# Design review: a minibinder against NifQ

The target is the nitrogen fixation protein NifQ from Undibacterium, or possibly one domain of it.

Target sequence: MDTFDLHHMAEQAARSSPEDLLDRAIIGVLRHAQEGELPLFAWTLGLTQTAYRQMLAQRFPELGALTPLPEAQYLGLLQSVPADFYPLRNMLMTHRSATADKQQADWLARALAIACQGRRHLWQDLGLQGRDEVSRLLQDYFAPLAERNIYHLKWKKWIYQELGHHLGQKNLQAPQCRRCPDYSICFPQ

Starting binder, 64 residues: SEELERRLREIVEKYAKKYPEAPVKIHLFQYLNGKYNFRVEGEEKPRKEARKEAKKLVREFNSR

Predicted starting complex, target first:
Amino acid sequence: MDTFDLHHMAEQAARSSPEDLLDRAIIGVLRHAQEGELPLFAWTLGLTQTAYRQMLAQRFPELGALTPLPEAQYLGLLQSVPADFYPLRNMLMTHRSATADKQQADWLARALAIACQGRRHLWQDLGLQGRDEVSRLLQDYFAPLAERNIYHLKWKKWIYQELGHHLGQKNLQAPQCRRCPDYSICFPQ
Amino acid sequence: SEELERRLREIVEKYAKKYPEAPVKIHLFQYLNGKYNFRVEGEEKPRKEARKEAKKLVREFNSR
Repeated sequence: MDTFDLHHMAEQAARSSPEDLLDRAIIGVLRHAQEGELPLFAWTLGLTQTAYRQMLAQRFPELGALTPLPEAQYLGLLQSVPADFYPLRNMLMTHRSATADKQQADWLARALAIACQGRRHLWQDLGLQGRDEVSRLLQDYFAPLAERNIYHLKWKKWIYQELGHHLGQKNLQAPQCRRCPDYSICFPQ
Repeated sequence: SEELERRLREIVEKYAKKYPEAPVKIHLFQYLNGKYNFRVEGEEKPRKEARKEAKKLVREFNSR
């Protein structure tokens, strides 16, 4: 059985529009990475190639087995991971909802950490329909974090504030926030 | 393939002339089954234009 490459897989899954919001976020990140809207490492979700192929087999079995890249090429993709990716993924995981599956929460944390690298609203870089769908994901998987956003900050801004608290750094900002059309809303003076 | 790499470099050179202050870069990857994937980096406008050309080319090679 022929397997789909990353290019065909992202296009095919985007056309099917998964019903599960986690699956939509994963596919959205992969598609935007393919199109150059997100950094190159986003193709990997920061996973080893084995874990990446296992995730795809579990969440998108209809696509078939992904044919691997040579390991050296795949490791090259992983070397472009920005410095705040793992700290952000790790911070999110410390707030995992008690009812959320640990592996699914990990995949979402990675998708969120990647989408935070984008220059658009978080829901746009995740390929979702609006803020409400990001809210549902955060409430389902990271409820302790979501519940503390009592002033209803934009999610990307809130996530970076919480990362700053986690690291002992004040006023931490998303990499592209200064280019956000709503900059005054993100960081009111 | 050397032919695909050469033709992708021609796209990069074309867009370097068209947008001298915003060059693009094209990454080419080959899976173990011989199929290709690619990614264009650059400013939004030259990137999207170069991506259209590169996509057609890579699809052609993947269908051979």

The site has a hydrophobic patch, target L40, W43 and L77, covered by binder F29 and R39 from the first and second strands. Binder Y31, L32 and N33 follow the target's T67–P70 loop. From the binder's second helix, R47 and R51 reach the polar target stretch Q34–E37.

All structures and outcomes here come from a predictive model, and none has been measured in the laboratory.

## Round 1: K48->R and R59->E

With K48->R and R59->E in its second helix, the binder ranks about level with the start, which is retained. Either side chain at 48 only grazes target E37. Position 59, previously without a lasting contact, now puts a negative charge near target D5, while a shift in pose brings binder H27 against target L40.

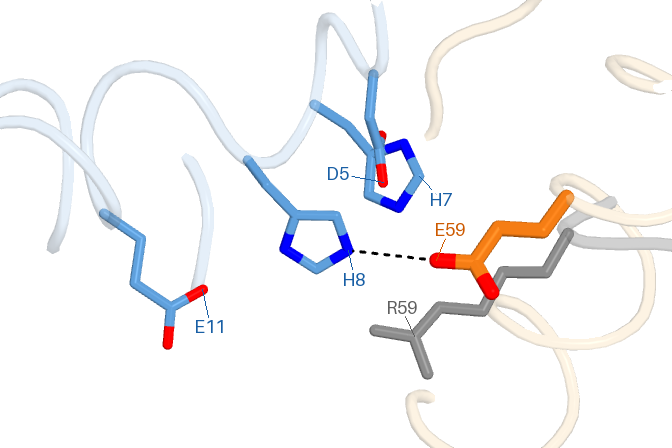
R59->E near target D5, H7, H8 and E11, with the old side chain gray, the new one orange and target residues blue. These views use one predicted model apiece and draw its polar contacts as dashes; the text goes by what most predictions agree on, which may be fewer bonds.

## Round 2: Y31->L and R39->E

Y31->L and R39->E bring a large predicted loss and are dropped. Binder Y31 had rested on target T67 and L69, while R39 lay on target L40 and W43 and hydrogen-bonded to the backbone of A33 and L38. The model cannot place the variant reliably. A carboxylate plausibly suits neither hydrophobic side chains nor backbone carbonyls, but either mutation could be responsible.

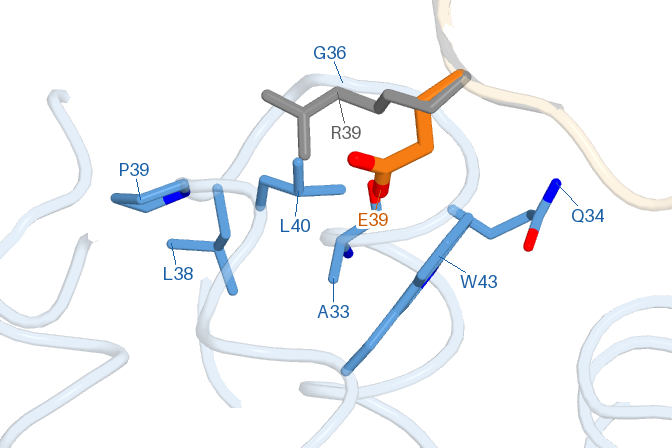
R39->E, overlaid on the earlier pose, among target A33, L38, L40 and W43.

## Round 3: F29->L, N37->Q and R39->M

The combination of F29->L, N37->Q and R39->M ranks higher and becomes the best design so far. Binder M39 gives up arginine's hydrogen bonds and covers target L40, W43 and L77, while binder L29 settles on target L69 and L77. Binder Q37 stays on target W43 but loses the bond to Q34. The pose shifts, bringing binder H27 onto target L40 and binder Y31 onto target W43. An uncharged, flexible methionine may suit this greasy patch better, though its contribution is not isolated.

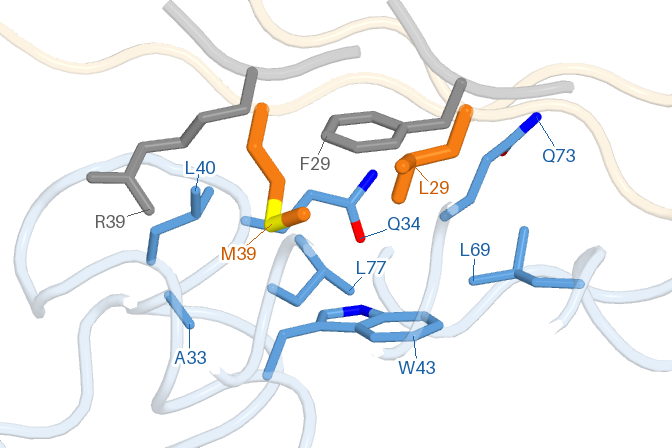
R39->M and F29->L beside target L40, W43, L69 and L77.

## Round 4: Q30->L and R47->L

Predicted affinity is much lower with Q30->L and R47->L, so neither is kept. Position 30 holds its backbone hydrogen bond to target Q73. Binder L47 still touches target G36, but loses arginine's salt bridge with E37 and its bonds to the backbone of E35 and G36. Removing that polar anchor is the likelier cause.

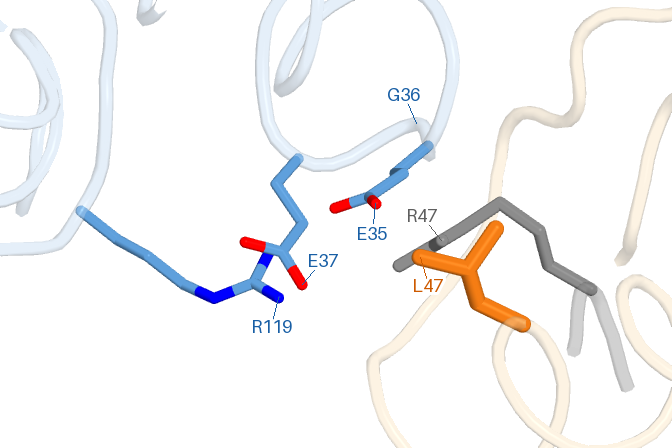
R47->L with target E35, G36, E37 and R119.

## Round 5: E41->Q and R59->E

E41->Q with R59->E gives a predicted gain, and both carry forward. Binder Q41 remains against target L40 and adds a hydrogen bond to the backbone of L38; an amide can donate one where a carboxylate cannot. Binder Y31 trades target W43 for P68. Position 59 has no stable contact before or after, which suggests Q41 matters more.

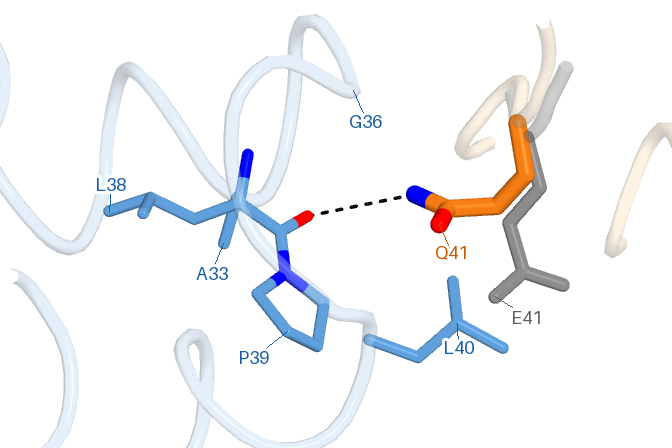
E41->Q next to target L38, P39 and L40.

## Round 6: F38->M, V40->E and K55->L

The variant carrying F38->M, V40->E and K55->L scores far below the best design so far and is set aside. Position 38 still only brushes target Q34. Binder E40 gains packing on target E35 and a backbone bond with G36, and binder L55 meets target H7 and H8. These added contacts do not explain the loss, though another acid near target E35 and E37 may be unfavorable.

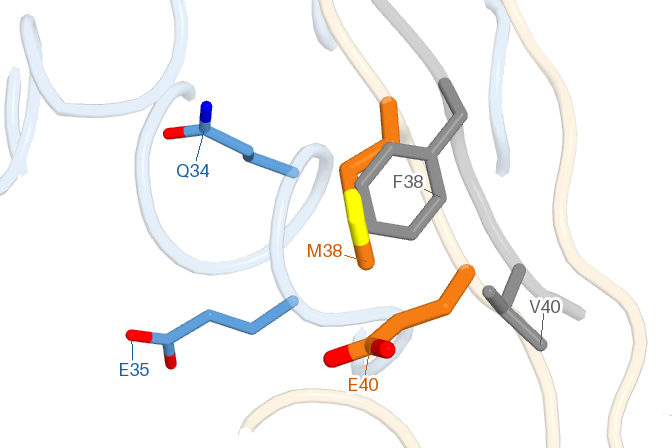
V40->E and F38->M near target Q34 and E35.

## Round 7: L32->E, F38->V and V40->T

L32->E, F38->V and V40->T make the design more likely to bind, by the model, and all are adopted. Positions 38 and 40 previously only skimmed the target. Now binder V38 rests on target H7 and bonds to it through its own backbone, while binder T40 hydrogen-bonds to the backbone of target Q34 and E35. Binder E32 keeps the backbone bond with target P68 and adds contact with L69. Valine and threonine both favor strands and may help seat this one, but the credit belongs to the set.

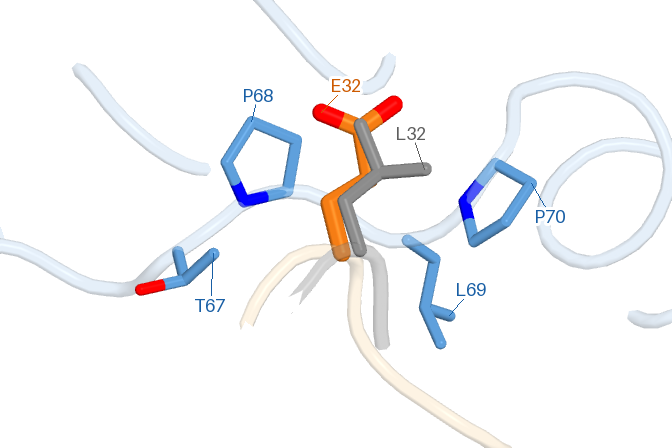
L32->E along target T67, P68, L69 and P70.

## Round 8: M39->V and K55->F

With M39->V and K55->F, the design ranks far lower and is discarded. Binder V39 keeps target L40 and W43 but no longer reaches A33 and Q34, and F55 touches target H7 as lysine did. Binder Y31 also leaves target L6, L66 and P68. Valine may be too short here, although an effect of F55 cannot be excluded.

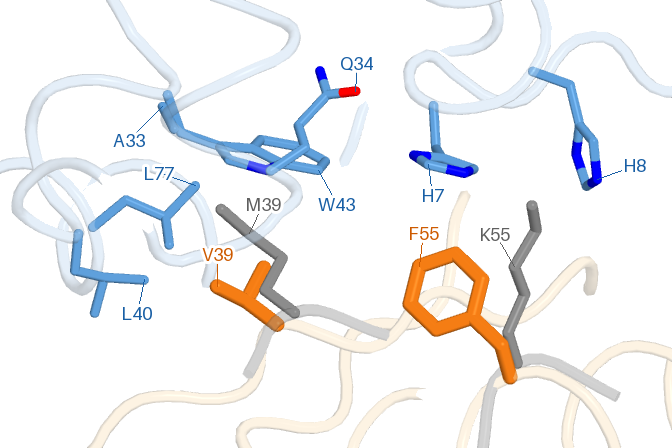
M39->V and K55->F with target H7, A33, Q34, L40 and W43.

## Round 9: Q30->M and N33->S

Q30->M and N33->S leave predicted affinity essentially unchanged, and the best design so far stands. The bond from position 30 to target Q73 survives, as expected for one made by the backbone. Binder S33 preserves asparagine's hydrogen bond to target T67 and adds a backbone one, while binder E32 loses target P70. A small, neutral polar residue appears sufficient at 33.

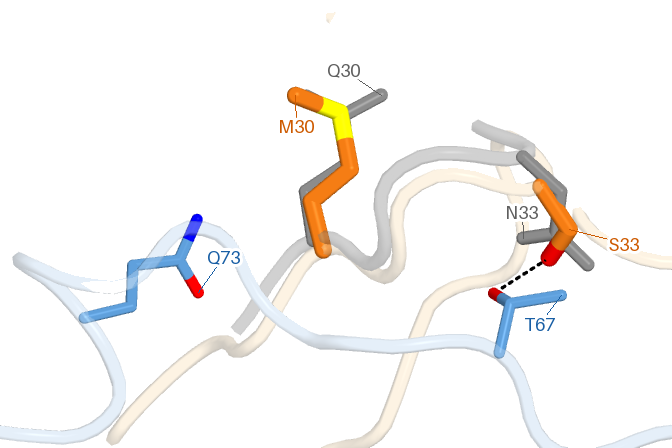
Q30->M and N33->S beside target T67 and Q73.

## Round 10: H27->F, N33->D and K55->E

Together, H27->F, N33->D and K55->E score below the best design so far and are not kept. Binder F27 lies on target L40 much as histidine did. Binder D33 still bonds to target T67 but sits near the like charge of D2. Binder E55 and V38 both lose target H7. Repulsion and the lost contacts could each contribute.

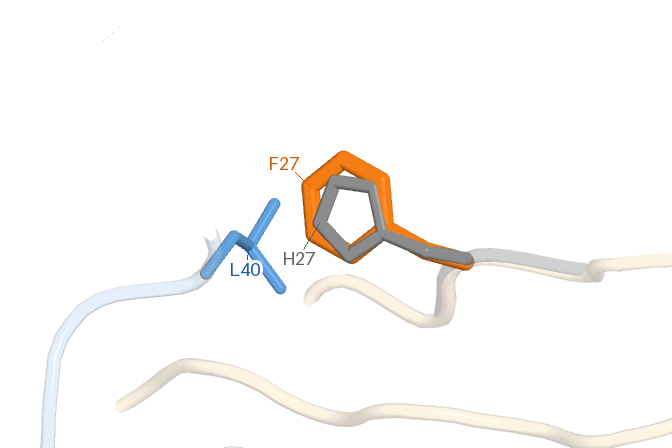
H27->F against target L40.

## Round 11: Y31->L, E32->M and K48->Y

A large predicted loss follows Y31->L, E32->M and K48->Y, which are rejected. Binder L31 keeps target L69 but exchanges L6, L66 and P68 for F4 and T67. Binder M32 reproduces glutamate's contacts, and position 48 had little to lose. Contacts with target L77 and H7 also weaken elsewhere, so the tyrosine may help position the wider interface.

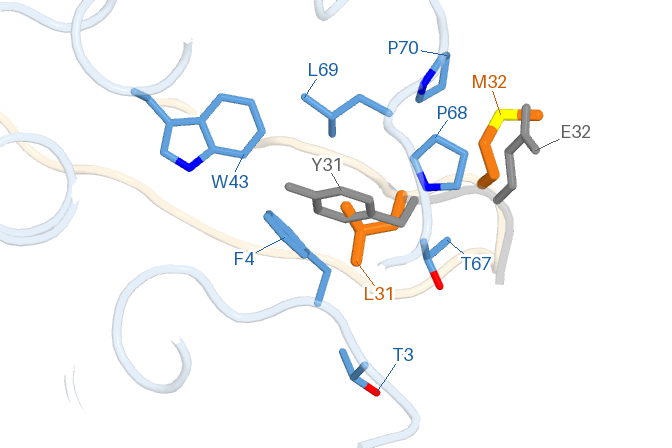
Y31->L and E32->M with target F4 and T67–P70.

## Round 12: Y31->M, Q37->V and K55->L

The model finds the variant with Y31->M, Q37->V and K55->L much less likely to bind, and it goes no further. Binder M31 touches only target F4 and T67. Binder V37 leaves target L6 and W43 for F4, and binder L55 loses target H7. With contacts lost at every mutated position, the cause cannot be narrowed to one.

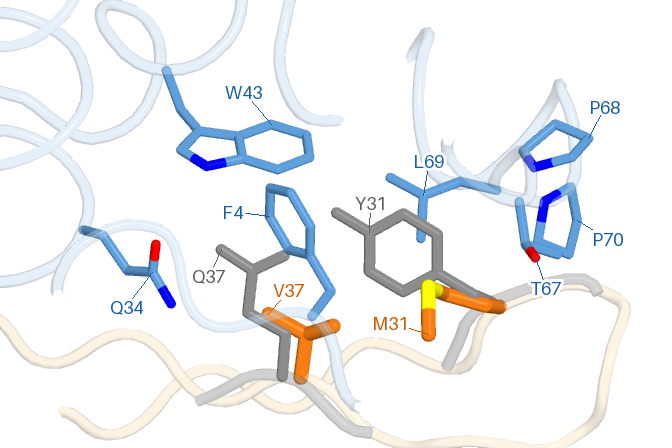
Y31->M and Q37->V among target F4, Q34, W43 and T67–P70.

## Round 13: Y31->F, K48->E and E59->N

Combining Y31->F, K48->E and E59->N ranks far lower, so the best design so far is unchanged. In a shifted pose, binder F31 lies on target W43, T67 and L69, having left L6, L66 and P68. Positions 48 and 59 stay marginal. Tyrosine's hydroxyl may matter, though it shows no hydrogen bond to the target and the helix charges change too.

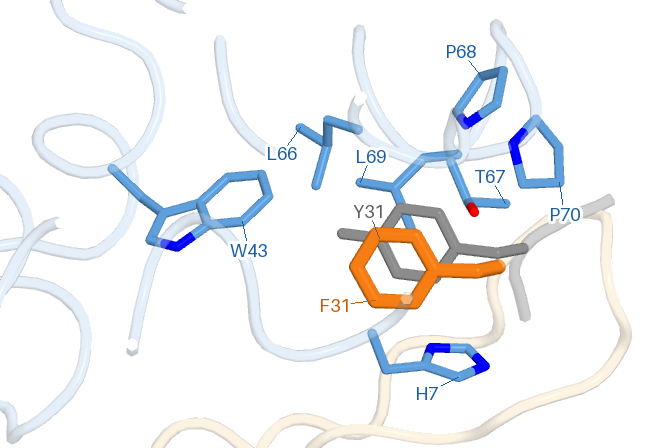
Y31->F near target W43 and L66–P70.

## Round 14: Y31->E and N33->H

Y31->E and N33->H lower predicted affinity sharply and are dropped. Binder E31 contacts only target T67, while H33 touches that residue without asparagine's hydrogen bond. The pose moves, taking binder Q37 off target W43 and binder V38 off target H7. A charged side chain is probably a poor substitute for a ring among leucines and proline.

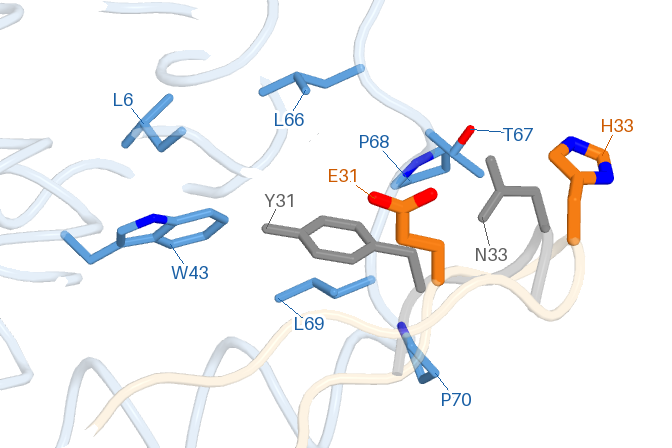
Y31->E and N33->H with target L6, W43 and L66–P70.

## Round 15: Y31->F and Q37->F

The pairing of Y31->F and Q37->F ranks lower and is not adopted. Binder F31 again favors target W43, T67 and L69, and binder F37 spans target H7, Q34 and W43 but leaves L6. Binder Q41 loses its bond to target L38, and binder V38 and K55 stop packing against target H7. The new ring at 37 may disturb its neighbors more than it helps.

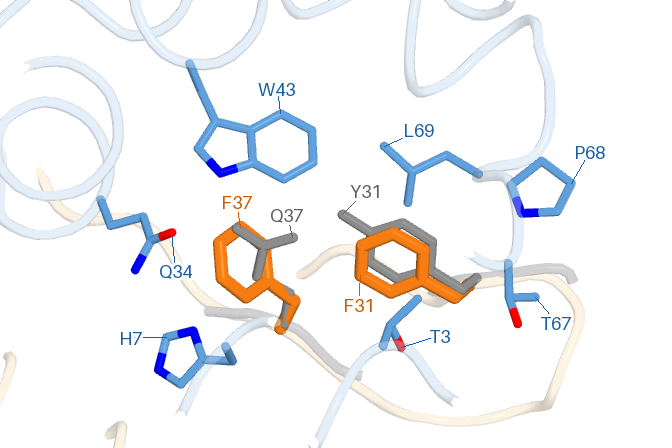
Y31->F and Q37->F beside target H7, Q34, W43, T67 and L69.

## The final design

The best design overall comes from round 7 and ranks far above the start. It carries F29->L, L32->E, N37->Q, F38->V, R39->M, V40->T, E41->Q and R59->E, and the model is confident in its interface.

Final sequence: SEELERRLREIVEKYAKKYPEAPVKIHLLQYENGKYQVMTQGEEKPRKEARKEAKKLVEEFNSR

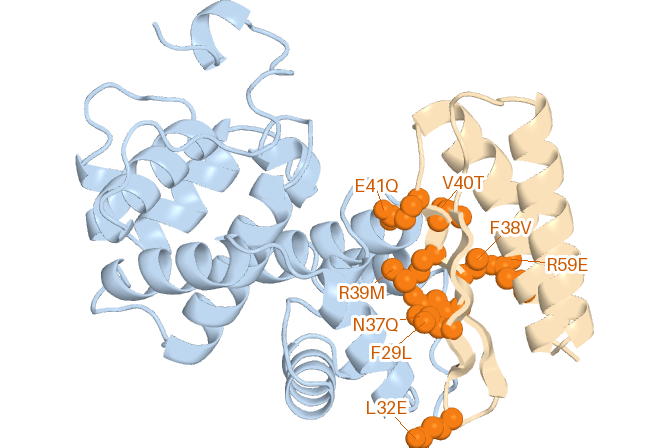
The final complex, with the target pale blue, the binder pale orange and side chains that differ from the start as orange spheres.

## What this target wants

Because mutations always come in groups, preferences at single positions are inferences.

Over target L40, W43, L69 and L77, the predictions favor hydrophobic side chains: leucine at binder position 29 and a long, uncharged methionine at 39. They favor tyrosine at 31, against target L6, L66, P68 and L69; every variant replacing it ranks lower, even with phenylalanine.

Along target Q34–L38, they favor hydrogen-bond donors: binder T40, Q41 and R47, the last also pairing with target E37. Binder R51 bonds here too but is untested. Binder V38 and K55 cover target H7. Positions 30 and 32 bond through their backbones and may be more tolerant, while 33 suits asparagine or serine.

The predictions argue against valine or glutamate at binder position 39, acids at 33 or 40, leucine at 47, and replacing K55. Extra contacts alone do not reliably raise predicted affinity.